Q: What is the target?

A: It is a carboxymuconolactone decarboxylase-like domain-containing protein from Ktedonobacterales, possibly just one domain of it. The binder is a nanobody.

Q: These are the sequences, each numbered sequentially along its chain.

Target: MHDQSPQSFQRLKDALLSGPGETSAALRQLLARQPDHLLRTPGESLDEALPAELKDYTTKVVTHAYKVMDQDVERLRAHGYTEQAIFEITVSVAFGAGDLCLTRGLAALEGATHAPEER

Starting nanobody: QVQLQESGGGLVQAGGSLRLSCAASGITIRDSLVAWYRQTPGKQRERIAIILSRSKNDYVDSVKGRFTISRDDAKNTMYLQMNSLIPEDTAVYYCNLLVDPGGTLHNFWGRGTQVTVSS

Backbone model:
């Protein structure tokens, strides 16, 4: 049982994105960067290293997560991804999206502690 | 300093085979996303093969069944076996590494090697 210190979060990130897996660590790290890319550069395609089916899946996870269904996973299986690879891909994208949300929330909190409002 | 050195290109008759090699120095490829691209004059560089996981390589349709991407992490080298070559395969071929050697993703490219397939 571990506390939720920054060290625990960093260990989770390292295990997910840099640890051993069926997918390469570089793929998982690339996928984790895509949520920030999509938000910063709307309309630009995802990294050209990603095949089309992963671009589509990643975009859907980031922008329309509530619409991700069993058939999206089955589509990846039809392209030859194993269930373990799909898990690693999904967690990498989801982690990147969650990390972005956390980072932006903490930055907004820092901004809100600046000079008091005048009224 | 990271360098990628391609070899194995040249002139070959249609129906023949070539094996491209790309030796990396200054960085290990073990955790890298490994790919081959090609470019013909007047067209954009096209990713033709990539290693995504232990069980999944991806290829563009035009090379499926004829080309095989592989890696030898102990030799820090990646390969492209090209069989049943056709004149349309004539292009400059580039190896590519995507790596994260300090929390920043980097793309590294070889200088390219010419492959010319005569009819």
């Amino acid at each position: 049982m571990h506390d939720q210190s920054p060290q625990s979060f960093q260990r989770l990130k390292d295990a997910l994105l840099s640890g051993p897996g069926e997918t390469s660590a570089a793929l998982r790290q690339l996928l984790a960067r895509q949520p920030d890319h999509l938000l910063r550069t709307p309309g630009e395609s995802l990294d050209e290293a990603l095949p089309a089916e992963l671009k589509d899946y990643t975009t859907k996870v980031v922008t329309h997560a509530y619409k991700v269904m069993d058939q999206d996973v089955e589509r990846l299986r039809a392209h030859g991804y194993t269930e373990q690879a799909i898990f690693e891909i999904t967690v990498s994208v989801a982690f990147g999206a969650g990390d972005l949300c956390l980072t932006r929330g903490l930055a907004a909190l820092e901004g809100a502690t600046h000079a008091p409002e005048e009224r | 300093q990271v360098q990628l050195q391609e070899s194995g290109g040249g002139l070959v008759q249609a129906g023949g085979s070539l094996r491209l090699s790309c030796a990396a120095s200054g960085i290990t490829i073990r955790d890298s996303l490994v790919a081959w691209y090609r470019q013909t004059p007047g067209k954009q560089r096209e990713r033709i093969a990539i290693i995504l996981s232990r069980s999944k390589n991806d290829y563009v349709d035009s090379v499926k069944g004829r080309f095989t991407i592989s890696r030898d992490d102990a030799k820090n080298t990646m390969y492209l076996q090209m069989n049943s070559l056709i004149p349309e395969d004539t292009a400059v071929y580039y190896c590519n590494l995507l790596v994260d050697p300090g929390g920043t993703l980097h793309n590294f490219w070889g200088r390219g090697t010419q492959v010319t397939v005569s009819s």

Where is the site?

A: It spans the target's loop and helix from Ser18 to Arg33, the stretch from Glu48 to Glu53, and a patch around Tyr81. All structures and outcomes here are computed predictions, not measurements.

Q: The first candidate gives the binder tyrosine in place of Leu33, glycine in place of Ser53, valine in place of Asp58 and glutamate in place of Asp100. What happens?

A: In the starting design, our parent, Leu33 rests on target Ala26 and Leu27, Ser53 on Glu22 and Thr23, and Asp58 on Pro51, while Asp100 forms a salt bridge with Arg33. The candidate ranks far worse. No reliable pose emerges, so the contacts cannot identify a cause.

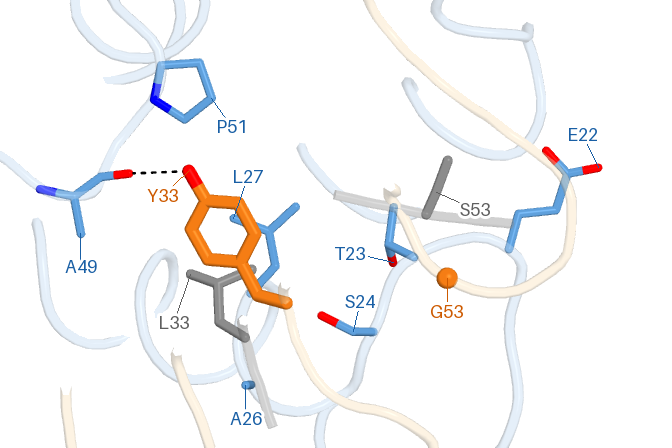
Tyrosine in place of Leu33 and glycine in place of Ser53 near target Glu22, Ala26 and Leu27, with old side chains gray, new ones orange and target residues blue. The close-ups each come from a single predicted structure, whose polar contacts are dashed; the discussion ignores those that don't recur across predictions.

Q: What about serine in place of Thr104?

A: This CDR3 threonine only grazes target Arg33. Predicted affinity is about the same. Serine grazes it too, so the lost methyl group probably contributes little.

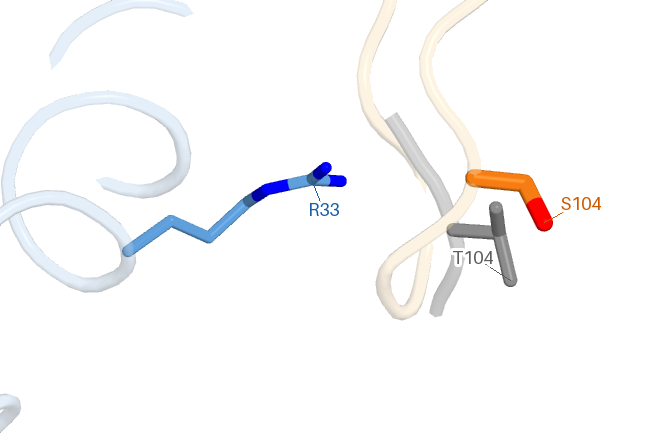
Serine in place of Thr104, beside target Arg33.

Q: And threonine in place of Ser53?

A: Ser53, in CDR2, lies against target Glu22 and Thr23. The mutation is predicted to improve binding, and this candidate becomes the parent. Thr53 meets Glu22 and Tyr81, and binder Lys56 settles against target His79 and Gly80, although binder Leu52 loses its contacts with Ser24, Leu27 and Tyr81. The added methyl may seat the loop better against the Tyr81 patch.

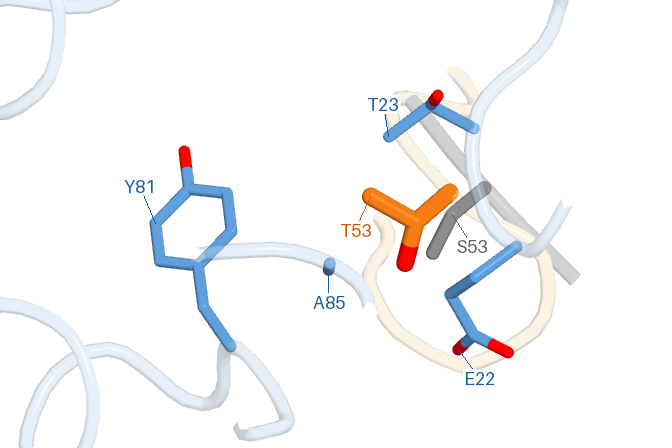
Threonine in place of Ser53, with target Glu22, Thr23 and Tyr81.

Q: How do tyrosine in place of Leu52, histidine in place of Thr53 and glutamate in place of Gly103 fare?

A: Leu52 sits on target Pro51, Thr53 touches Glu22 and Tyr81, and the Gly103 backbone hydrogen-bonds to Arg33. This candidate underperforms badly in silico and cannot be placed with confidence. Neighboring rings might crowd CDR2, but no mutation is isolated.

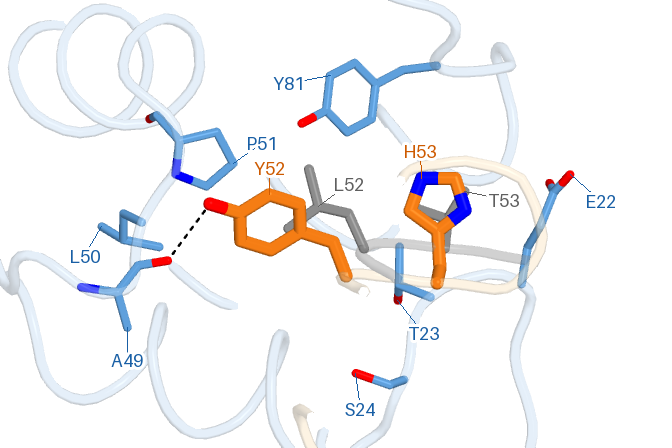
Tyrosine in place of Leu52 and histidine in place of Thr53, near target Glu22, Pro51 and Tyr81.

Q: What of threonine in place of Asp31, aspartate in place of Ser32, asparagine in place of Leu98 and threonine in place of Asp100?

A: Asp31 touches target Ala25 and bonds backbone to backbone with Ala26. Ser32 and Leu98 brush the target, and Asp100 pairs with Arg33. The ranking hardly moves. Thr31 keeps the backbone bond, and Thr100 rests on Ala26 and Gln29, suggesting that the salt bridge is replaceable.

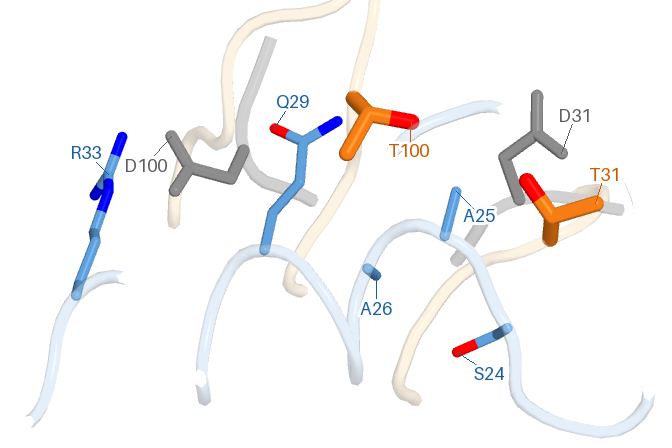
Threonine in place of both Asp100 and Asp31, with target Ala25, Ala26, Gln29 and Arg33.

Q: Suppose we take phenylalanine in place of Ser32, isoleucine in place of Leu98 and glutamine in place of Asp100?

A: Ser32 and Leu98 lightly touch target Ala26 and its surroundings, while Asp100 engages Gln29 and Arg33. Predicted affinity is lower. All the new side chains merely skim the target, and binder Asp58 nears the like-charged target Glu53. Losing the salt bridge without new packing may contribute.

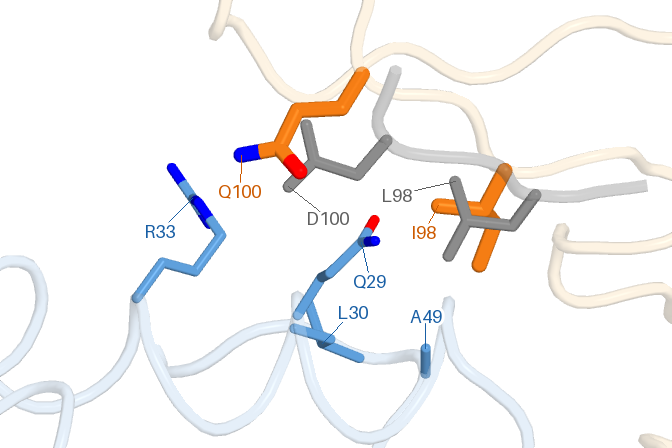
Glutamine in place of Asp100 and isoleucine in place of Leu98, near target Gln29, Leu30, Arg33 and Ala49.

Q: What follows from threonine in place of Ser32, tyrosine in place of Leu33, histidine in place of Arg54 and methionine in place of Lys56?

A: Ser32 and Leu33 face target Ala26. Arg54 hydrogen-bonds to the backbone of Gly21 and Glu22, and Lys56 to that of His79. The set is predicted to impair binding severely and yields no dependable pose. Tyr33 recurs here and is a suspect, though methionine also cannot supply lysine's side-chain hydrogen bond.

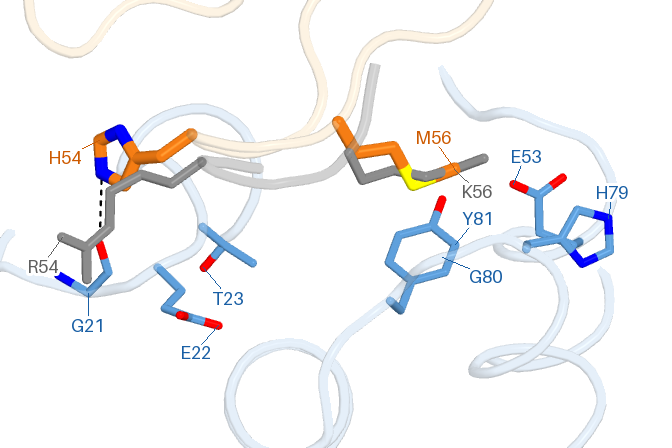
Methionine in place of Lys56 and histidine in place of Arg54, with target Gly21, Glu22, His79 and Tyr81.

Q: How about lysine in place of Arg54, alanine in place of Asp100 and isoleucine in place of Pro101?

A: Arg54 holds target Gly21 and Glu22, Asp100 meets Gln29 and Arg33, and Pro101 has no steady partner. This candidate outperforms the parent in silico and replaces it. Lys54 keeps only the Glu22 contacts, Ala100 keeps Gln29, and Ile101 stays free. Binder Leu105 gains packing on Gln29, which might offset the lost salt bridge, but the contacts do not fully explain the gain.

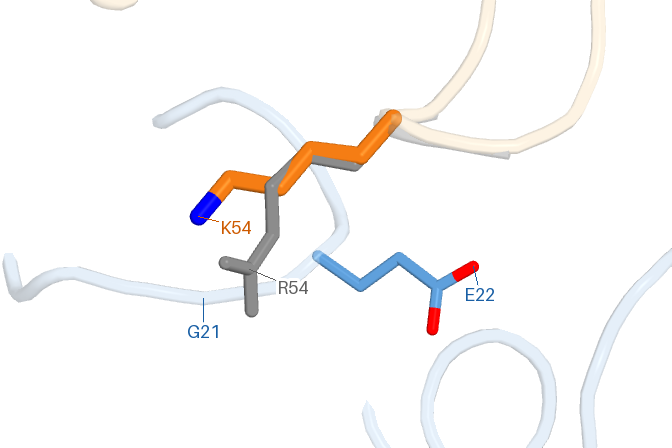
Lysine in place of Arg54, beside target Gly21 and Glu22.

Q: And isoleucine in place of Thr104?

A: Thr104 still just brushes target Arg33. Predicted binding is essentially unchanged. Isoleucine finds no lasting contact, consistent with a peripheral position.

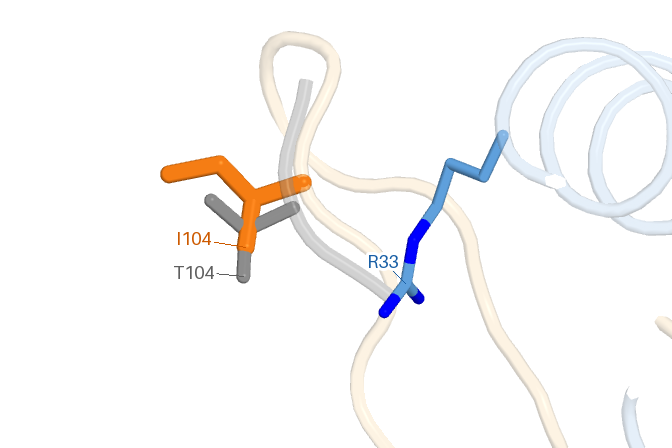
Isoleucine in place of Thr104, near target Arg33.

Q: What comes of arginine in place of Asp31, phenylalanine in place of Leu33 and isoleucine in place of Leu98?

A: Asp31 bonds to the target's Ala26 backbone, Leu33 covers Ala26 and Leu27, and Leu98 grazes Ala26 and Leu30. Predicted affinity is much lower. Yet Arg31 adds a bond to the Ser18 backbone, and Phe33 reaches Leu27, Leu30 and Ala49 while leaving Ala26. A rigid ring may fit poorly against this helix, though it is not tested alone.

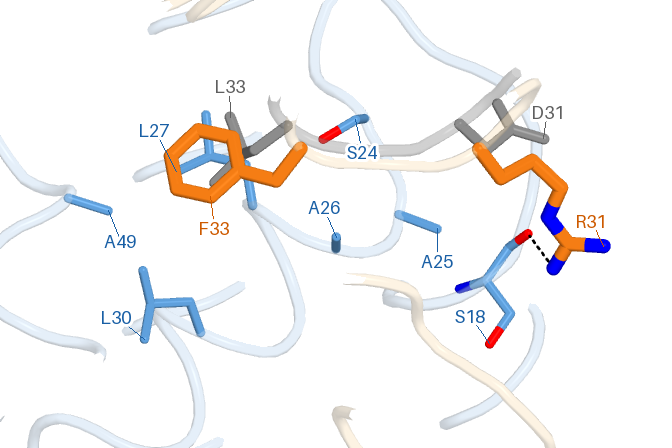
Phenylalanine in place of Leu33 and arginine in place of Asp31, with target Ser18, Ala26, Leu27, Leu30 and Ala49.

Q: What about alanine in place of Ser32, methionine in place of Leu33, valine in place of Ile50 and alanine in place of Leu105?

A: Ser32 and Ile50 make glancing contacts, Leu33 covers target Ala26 and Leu27, and Leu105 lies along the helix from Ala26 to Arg33. The candidate ranks level with the parent. Met33 preserves leucine's contacts, probably because it is flexible and nonpolar. Val50 and Ala105 lose touch with the target at no evident net cost.

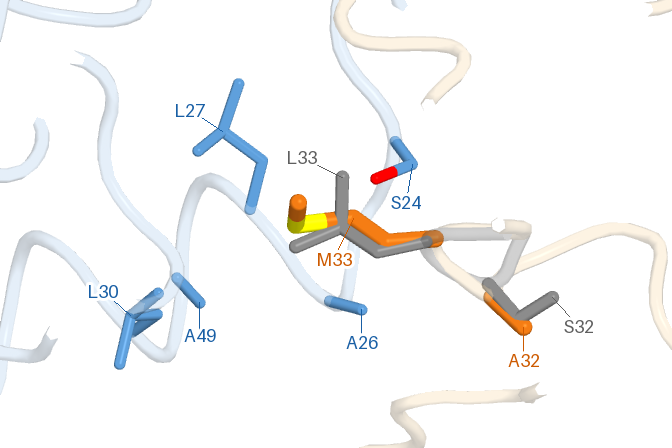
Methionine in place of Leu33 and alanine in place of Ser32, with target Ser24, Ala26 and Leu27.

Q: What does asparagine in place of Asp31 do?

A: Asp31, in CDR1, shares a backbone hydrogen bond with target Ala26. Predicted affinity holds steady, so the parent stays. Asn31 keeps that bond and adds packing on Ala25, suggesting the charge itself matters little.

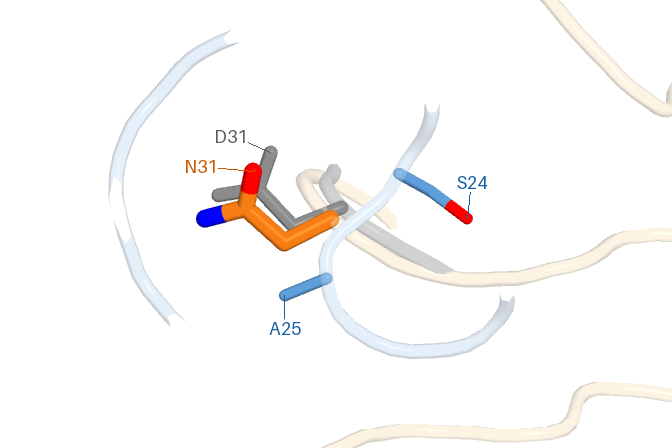
Asparagine in place of Asp31, near target Ser24 and Ala25.

Q: Consider glycine in place of Leu52, leucine in place of Lys54, asparagine in place of Asp58 and histidine in place of Gly103.

A: Leu52 rests on target Pro51, Lys54 holds Glu22, Asp58 sits near Glu53, and Gly103 bonds to Arg33. The candidate ranks far worse. Gly52 touches nothing steadily, Leu54 moves to Tyr81, and His103 reaches Lys13 and Asp14. Asn58 bonds to Glu53, but CDR1 loses its grip on Ala26. The binder seems to shift, and its new bonds apparently do not compensate.

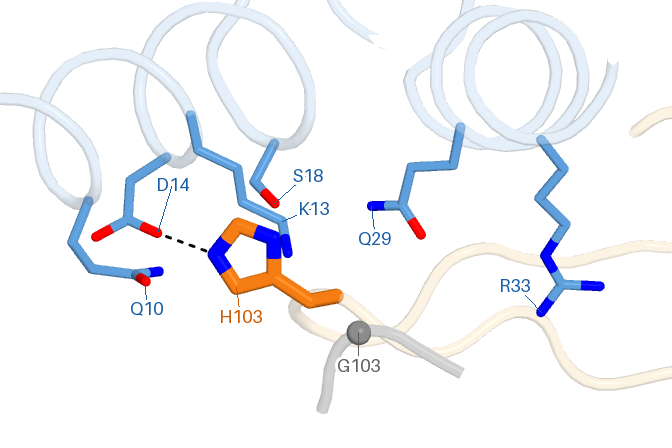
Histidine in place of Gly103, with target Lys13, Asp14 and Arg33.

Q: And tyrosine in place of Asp31, phenylalanine in place of Leu33 and alanine in place of Ser55?

A: Asp31 and Leu33 meet target Ala26, and Ser55 hydrogen-bonds to Glu22. These mutations are predicted to impair binding greatly, leaving the pose uncertain. An aromatic residue at binder position 33 is again a plausible cause.

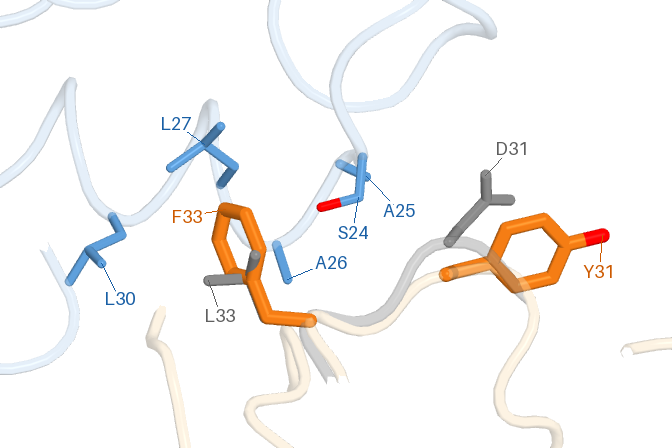
Phenylalanine in place of Leu33 and tyrosine in place of Asp31, overlaid on the parent's pose near target Ala25, Ala26 and Leu27.

Q: How does tyrosine in place of Lys54 fare?

A: Lys54 lies against target Glu22 and bonds to its backbone. The candidate underperforms in silico. Tyrosine retains both interactions, but binder Thr53 and Ser55 lose theirs with Glu22. The ring may disturb its neighbors, and it removes a positive charge beside an acidic residue.

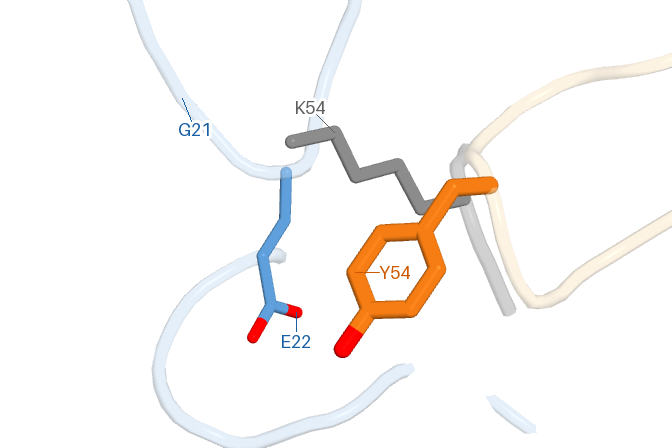
Tyrosine in place of Lys54, beside target Gly21 and Glu22.

Q: What of aspartate in place of Arg30, asparagine in place of both Asp31 and Ser32, and tyrosine in place of Ser55?

A: Arg30 has no steady partner, Asp31 bonds to target Ala26, Ser32 skims Ser24 and Ala26, and Ser55 bonds to Glu22. Predicted affinity is higher, making this the parent. Asn31 now hydrogen-bonds to the backbone of Ser18 and Ala25 as well as Ala26, and Tyr55 leans on Glu22. Since Asn31 alone makes little difference, the other mutations probably help position it or contribute directly.

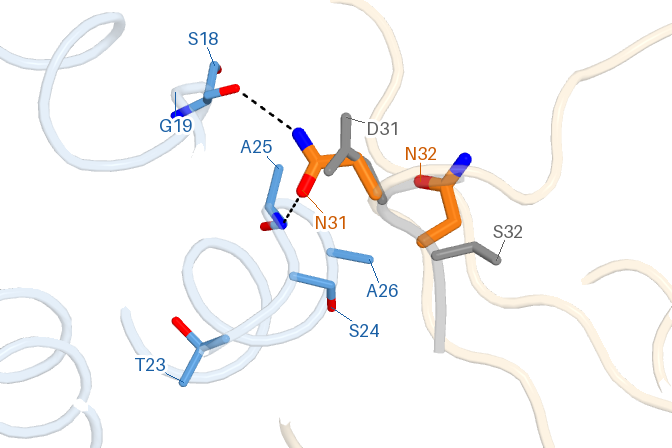
Asparagine in place of both Asp31 and Ser32, with target Ser18, Ser24, Ala25 and Ala26.

Q: And histidine in place of Leu52?

A: Leu52 rests on target Pro51. The candidate ranks far worse. Histidine still reaches Pro51, while binder Leu98 loses target Leu30. That modest change explains little, but a polar ring probably suits this nonpolar spot less well than leucine.

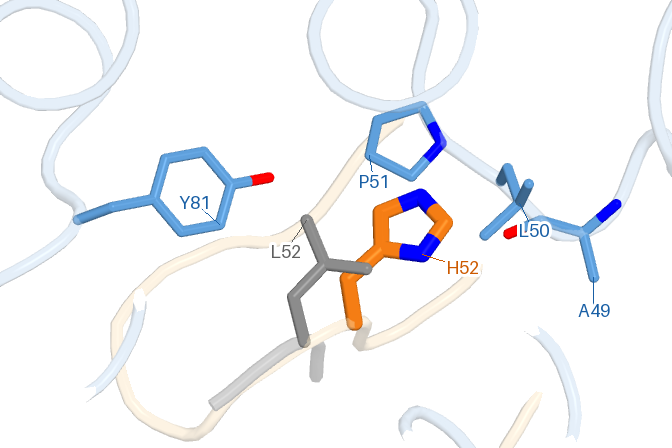
Histidine in place of Leu52, with target Ala49, Leu50, Pro51 and Tyr81.

Q: Which design is best overall?

A: The current parent, carrying Asp30, Asn31, Asn32, Thr53, Lys54, Tyr55, Ala100 and Ile101. It ranks far better than the start, with moderate confidence in its predicted interface.

Final nanobody: QVQLQESGGGLVQAGGSLRLSCAASGITIDNNLVAWYRQTPGKQRERIAIILTKYKNDYVDSVKGRFTISRDDAKNTMYLQMNSLIPEDTAVYYCNLLVAIGGTLHNFWGRGTQVTVSS

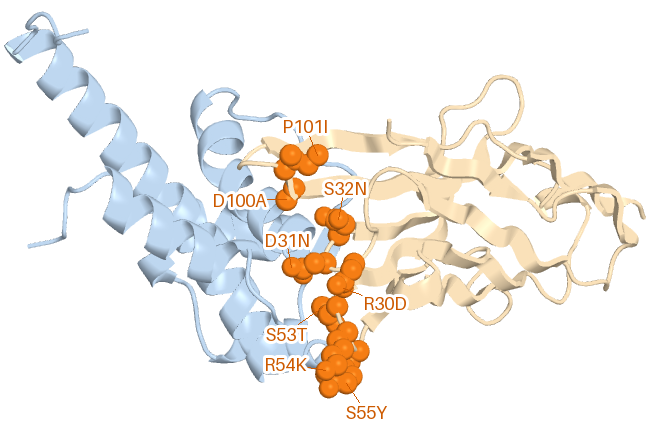
The final complex, with the target pale blue, the binder pale orange and side chains that differ from the start as orange spheres.

Q: What does this target want from a binder?

A: The predictions favor aliphatic side chains at the core: leucine or methionine at binder position 33 against target Ala26 and Leu27, and leucine at 52 against Pro51. Around these, they favor Thr53 by target Tyr81, a basic residue at 54 by Glu22, and Asn31, with its accompanying mutations, bonding to the backbone around Ala25. Binder Arg47 and Lys56 keep their bonds to the target backbone, though neither is tested alone. Positions 104 and 105 appear tolerant, and the salt bridge to target Arg33 seems dispensable. The predictions argue against histidine at 52, tyrosine at 54 and, on evidence from combined mutations only, aromatic rings at 33 or other replacements of Leu52.